User: The target is a DUF59 domain-containing protein from a Chloroflexota bacterium.

Target sequence: MTVETITKEVVISKLKEVLDPHTGTNVYDMGLIQDLVVEPQHIALRFVLTSNFCPIGMQLGIALKRKLRELPIEKIDVRIDNYLRSSELEQLLATM

Starting nanobody, numbered sequentially: QVQLQESGGGLVQAGGSLRLSCAASGRTLSHYAFGWFRQAPGTEREFVAAIDWLTEFTYYADSVKGRFTISIDKAKNTVYLQMNSLKPEDTAVYYCAAIDARRYHSDYEYWGQGTQVTVSS

Structure prediction before any mutation:
């Protein structure tokens, strides 16, 4: 597989591997992934969190970025939406 | 369905340490995450730290990171907040709270009565 063959469908299948440990439901089917853009060497998405100050949101954000890093993509941008501490999580994810 | 009781508050000098306890009771505590919040007079309640029961993943406010440690003793159904290097700005009533970690759209629903922490200079 080359970088040019990584499709949006492949990225979605990776996101479906990221499970919420409490429900067993994957983050993509939960509706938490929005505005997914897949380009050569660049993935961008919004991770939508609706529970205030729940540590599972942080945990899932870290897990999804780690999962996407399994793909040979140079730049992965994860933006956090509707989470009261979005900038803290975004800063953490930027180091990963 | 979850009942929470804090203890361990008191008066401590700046630079000192204090450990708060939150005794939890109820069914299926493993479905919840637990948080510490604090409120000083004339201010809004502020998030301090949280821990997920099932995974034990922890999450801290920037103002306490590196000084406070949240932990859980599952055998005792107790959540702890170890507070080190205390500052007068940490003076507040500290509340333990629980949130249903399985729901996509939720907020902290169960709250303790609070315990006073006073840090003197």

Advisor: All structures and outcomes here are computed predictions, and real binding may differ.

User: For the first step, is Y59W expected to keep, gain or lose binding?

Advisor: It is predicted to gain binding, and becomes the parent sequence. In CDR2, Y59 lies against target F53, P55 and M58. Tryptophan keeps M58 and trades the others for helical L89 and L92, a nonpolar patch that probably suits its larger ring. Elsewhere, binder Y104 leaves target M30.

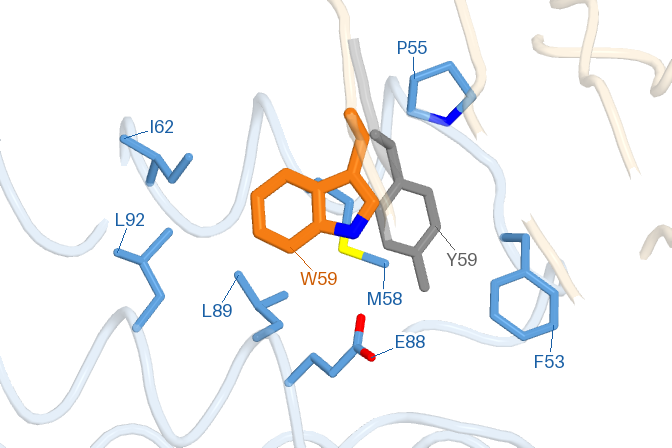
Y59W near target M58, L89 and L92, with the old side chain gray, the new one orange and target residues blue. In every panel, a dashed line is a polar contact in that particular model; the text follows the consensus of the predictions, so the two can differ.

User: Does F57S + S106R make the association less stable?

Advisor: Yes, far less stable in the model, which finds no reliable pose. F57 in CDR2 covers target P55, M58, Q59 and I62, while S106 in CDR3 hydrogen-bonds to target S51 and N52. Losing the ring or crowding that loop with arginine could be responsible.

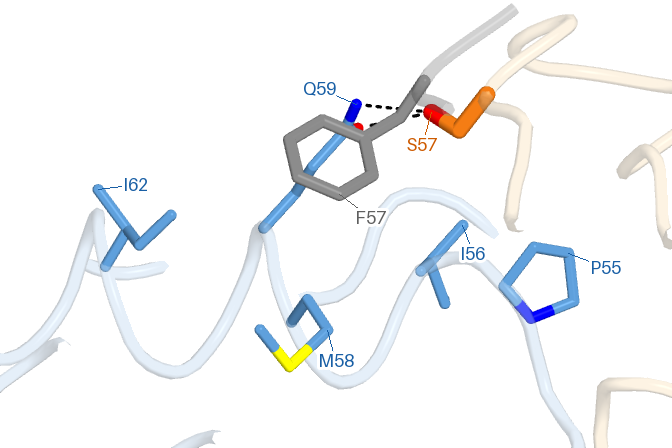
F57S beside target P55, M58, Q59 and I62.

User: Can T55I + W59Y be regarded as beneficial?

Advisor: No, it is predicted to be very detrimental. At CDR2 position 55, isoleucine still touches target P21 and Q59 and adds I56, but lacks the hydroxyl for threonine's hydrogen bond to target Q59. The binder's Y59 holds target M58 but loses L89 and L92. Both losses may matter.

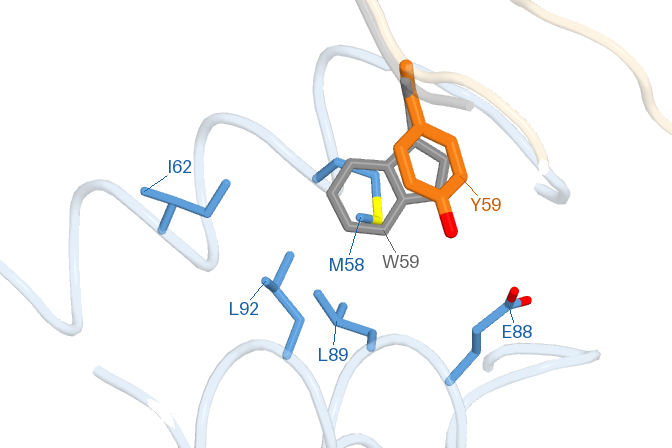
W59Y beside target M58, L89 and L92.

User: How is binding expected to respond to T55H + R102L?

Advisor: It likely falls sharply, and the binder cannot be placed with confidence. Histidine may be too bulky for T55's place against target P21 and Q59, while leucine removes the CDR3 arginine resting on target H22. Their effects cannot be separated here.

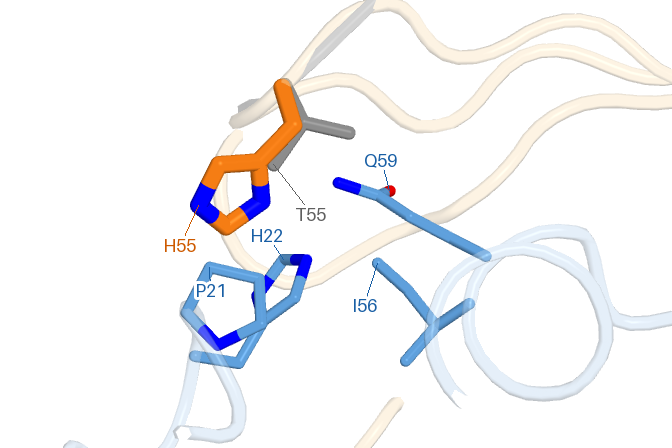
T55H, overlaid on the parent's pose, near target P21 and Q59.

User: Is the complex less stable with I99L + A101D?

Advisor: Yes, its predicted stability is much lower. Both CDR3 positions keep their partners, target C54 for 99 and H22 for 101, and D101 adds target I56. Binder S106 loses a hydrogen bond to target S51, but binder K65 gains a salt bridge to target E88, and Y104 gains contacts with target D20 and M30. The contacts hardly explain the drop, though placing a charge against I56 may be costly.

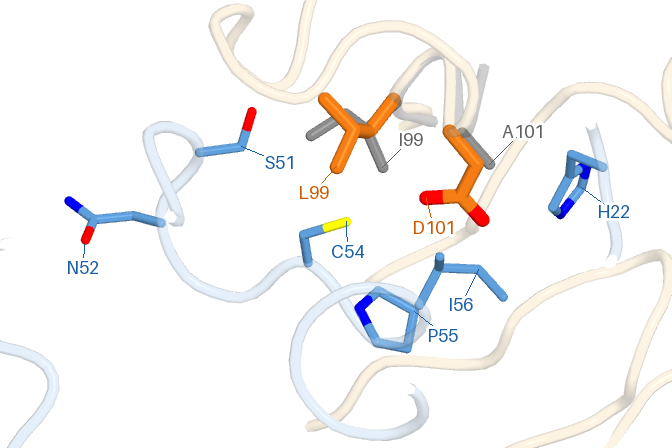
I99L + A101D near target H22, C54 and I56.

User: Does A33L + W59E help the binder engage the target?

Advisor: No, the model finds it very harmful and gives no dependable pose. A33 in CDR1 sits against target P55, where leucine may not fit. Glutamate replaces the ring on target M58, L89 and L92 with a negative charge near target E88, another plausible cause.

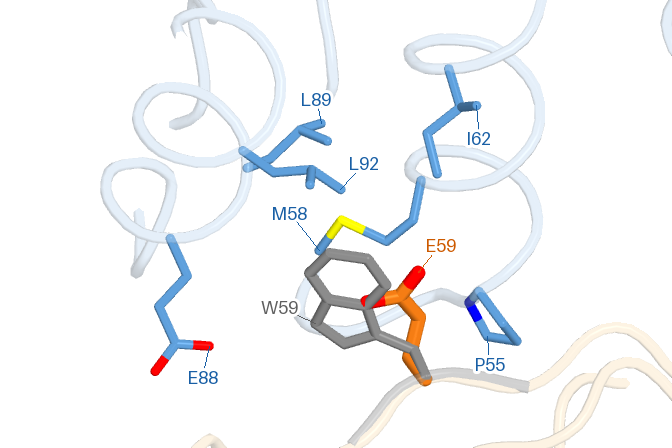
W59E, overlaid on the parent's pose, near target M58, E88, L89 and L92.

User: Should Y104T + S106Q keep, gain or lose binding?

Advisor: It likely gains binding, and both changes enter the parent sequence. In CDR3, Y104 rests on target L32, whereas the smaller threonine lies against target T50. Q106 retains a backbone hydrogen bond with target S51 but gives up serine's other bonds to S51 and N52. The contacts do not explain the gain, and neither change can be credited alone.

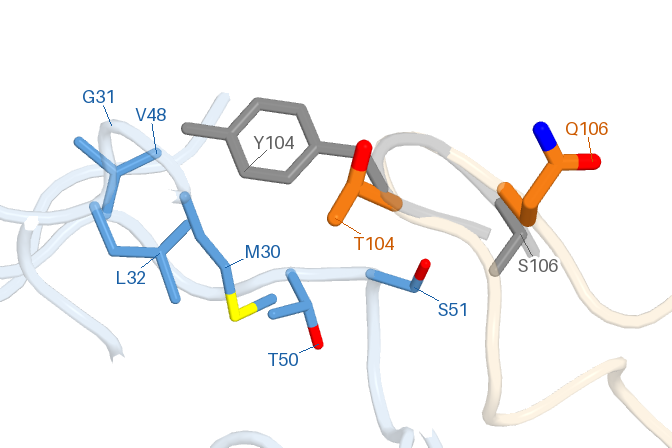
Y104T + S106Q near target L32, T50 and S51.

User: Does W59M destabilize the association?

Advisor: Yes, greatly, according to the prediction. W59 now lies on target M58, E88, L89 and L92. Methionine instead meets target F53, P55, Y83, L84 and R85 as the binder shifts, and binder T55 loses its hydrogen bond to target Q59. A flexible nonpolar chain seems a poor substitute for the broad, rigid ring.

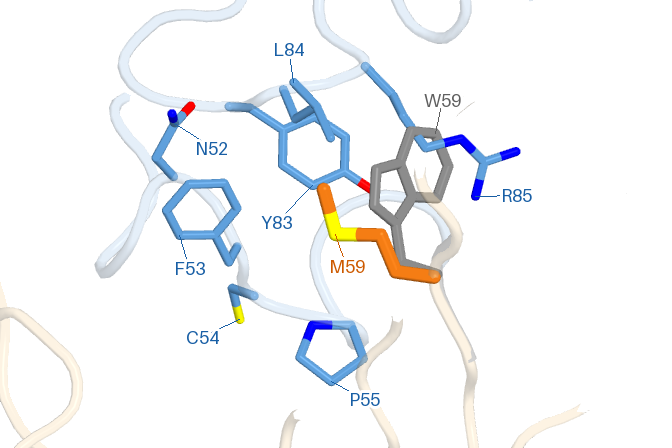
W59M near target F53, P55 and L84, with the parent overlaid on the new pose.

User: Is R102S beneficial for engagement?

Advisor: No, it is predicted to be severely detrimental, leaving the pose uncertain. Arginine packs against H22 in a target loop, and serine is probably too short to replace it. That modest contact alone does not account for so large an effect.

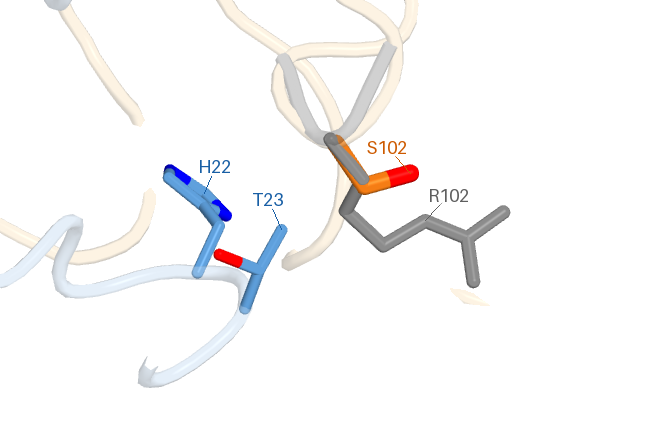
R102S, overlaid on the parent's pose, near target H22 and T23.

User: What is expected of binding with H31T + Y108D?

Advisor: A large loss is likely. CDR1 position 31 only grazes target H22 with either residue. Y108 in CDR3 packs against target F53 and hydrogen-bonds to its backbone, whereas aspartate makes no lasting contact. The binder shifts, and T55 loses its bond to target Q59. The missing tyrosine is the likelier cause, though it is not tested alone.

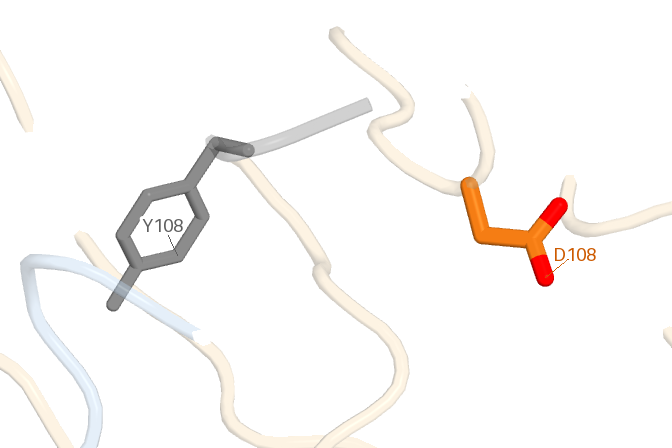
Y108D, with the parent overlaid on the new pose and no target residue close enough to draw.

User: Does R102G make the complex less stable?

Advisor: Yes, the computed stability drops steeply, and no convincing pose emerges. Glycine removes the side chain lying on target H22 and may also loosen CDR3. Together with the serine result, this suggests that arginine's length or charge matters.

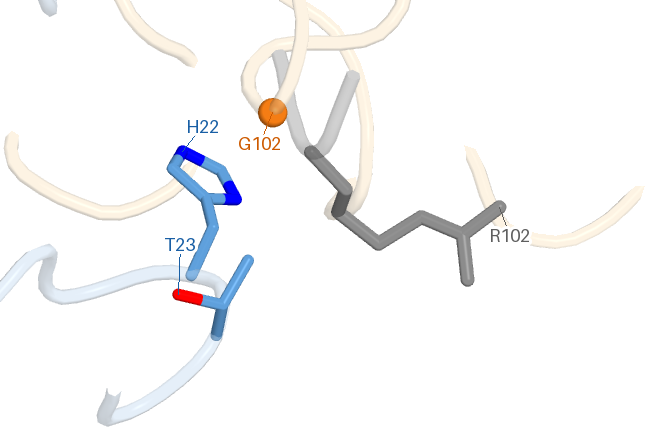
R102G, overlaid on the parent's pose, near target H22 and T23.

User: Can A50P be counted as an advantage?

Advisor: No, it is a major predicted setback. At this CDR2 position, proline touches target P55 just as alanine does, but the binder shifts: T55 leaves target Q59 and F57 leaves target P55. Proline restricts the backbone and lacks an amide hydrogen, so it may distort the strand supporting the loop.

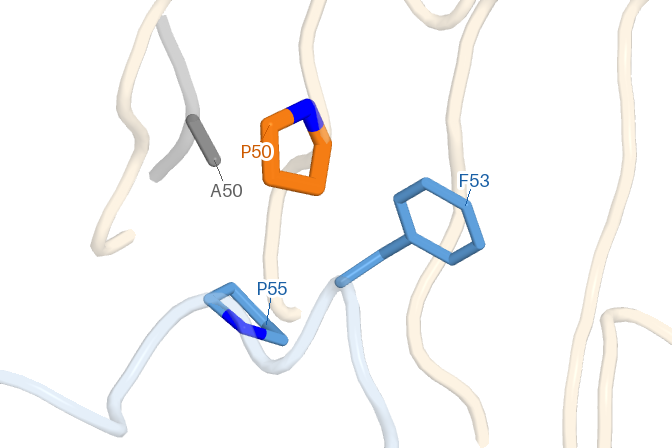
A50P beside target F53 and P55.

User: Is T55S + R102Q likely to keep, gain or lose binding?

Advisor: It is likely to lose a great deal, with no trustworthy pose. Serine keeps the hydroxyl but lacks threonine's methyl group beside target P21 and Q59. Glutamine offers target H22 a shorter, uncharged chain. Since other R102 changes do such damage alone, this step says little about serine.

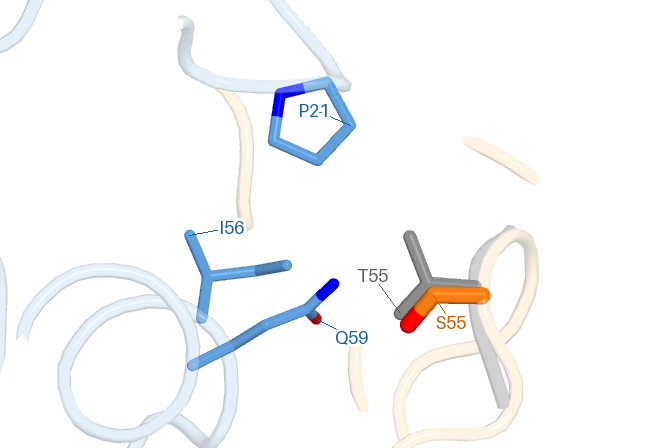
T55S, overlaid on the parent's pose, near target P21, I56 and Q59.

User: Does I99H weaken the association?

Advisor: Yes, the model has it much weaker. Histidine still touches target C54, as isoleucine does, while binder T104 loses target T50. The contacts say little, but isoleucine's branched, nonpolar shape may seat CDR3 better than a polar ring.

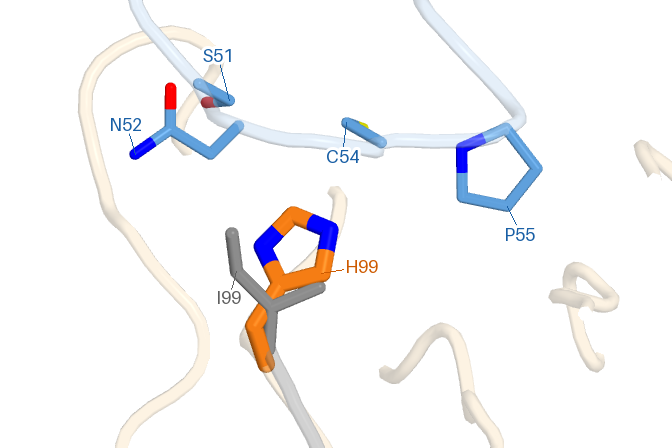
I99H near target S51, N52, C54 and P55.

User: Would I51D + A101Y benefit engagement?

Advisor: No, the predicted harm is large, and the binder's placement is unresolved. I51 in CDR2 only brushes target P55, but this position usually faces the nanobody's core, where a charge is unfavorable. Tyrosine could also overfill A101's space beside target H22.

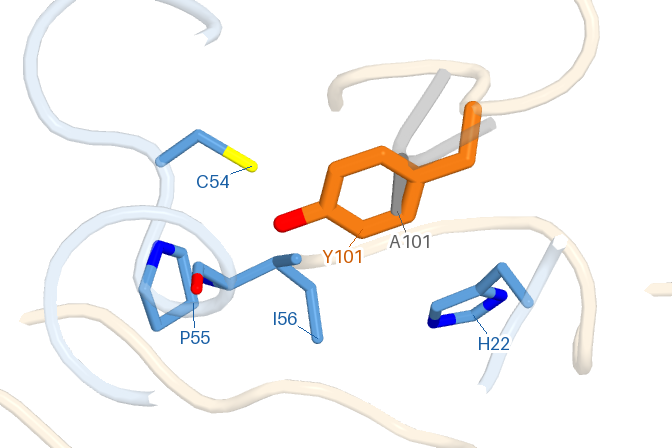
A101Y, overlaid on the parent's pose, near target H22, P55 and I56.

User: Which way is binding expected to go with L54M + R103Y?

Advisor: Steeply down, in a prediction that settles on no clear pose. L54 in CDR2 rests against target P21 and H22, which flexible methionine may fit less well. R103 in CDR3 scarcely reaches target S51, though it could help shape its own loop. The cause remains open.

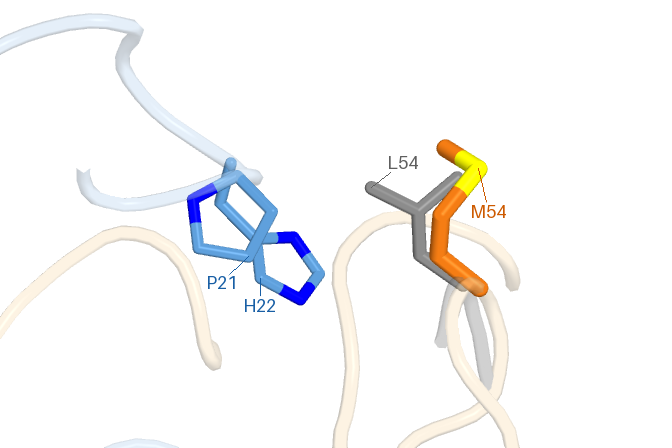
L54M, overlaid on the parent's pose, beside target P21 and H22.

User: Does W59Y alone make the association less stable?

Advisor: Yes, it is predicted to be plainly less stable. Tyrosine keeps target M58 and returns to F53 and P55, giving up E88, L89 and L92, while binder F37 loses target F53. This mirrors the first step and supports the idea that tryptophan's reach is useful.

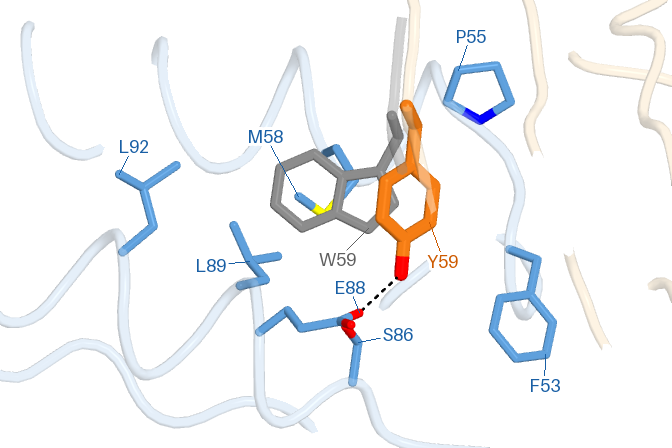
W59Y near target F53, P55, M58, L89 and L92.

User: Which design is best overall?

Advisor: The one carrying Y59W + Y104T + S106Q. It is predicted to bind better than the start, with a confidently modelled interface.

Final sequence: QVQLQESGGGLVQAGGSLRLSCAASGRTLSHYAFGWFRQAPGTEREFVAAIDWLTEFTWYADSVKGRFTISIDKAKNTVYLQMNSLKPEDTAVYYCAAIDARRTHQDYEYWGQGTQVTVSS

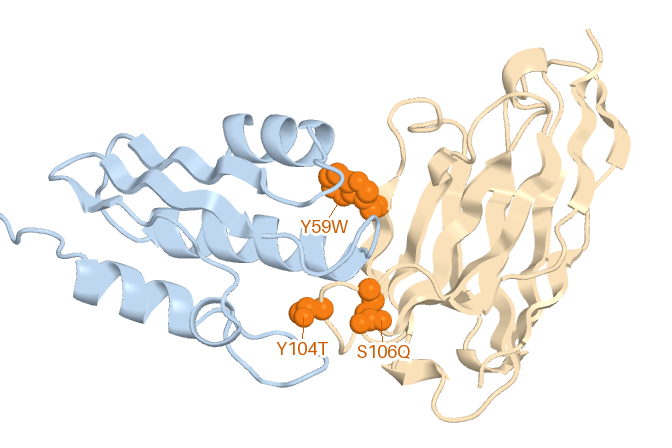
The final complex, with the target pale blue, the binder pale orange and changed side chains as orange spheres.

User: What does this target want from a binder?

Advisor: The predictions favor aromatic cover for its largely nonpolar face: W59 on target M58, L89 and L92, F57 on target P55, M58 and I62, and F37, F47 and Y108 around target F53. Small alanines at binder 33 and 50 sit against target P55, and branched I99 meets target C54.

The target's P21–H22 loop is held by binder D52, which hydrogen-bonds to H22, along with L54, A101 and the long, positive R102. Binder T55 supplies a hydroxyl to target Q59. Along target T50 and S51, CDR3 makes backbone hydrogen bonds, and T104 with Q106 is favored as a pair.

The clearest things to avoid, each tested alone, are replacing W59 with methionine or tyrosine, shortening R102, proline at 50 and histidine at 99. Paired changes also argue, less firmly, against removing the rings at 57 and 108, enlarging 33 or 101, and placing acidic side chains against nonpolar surface.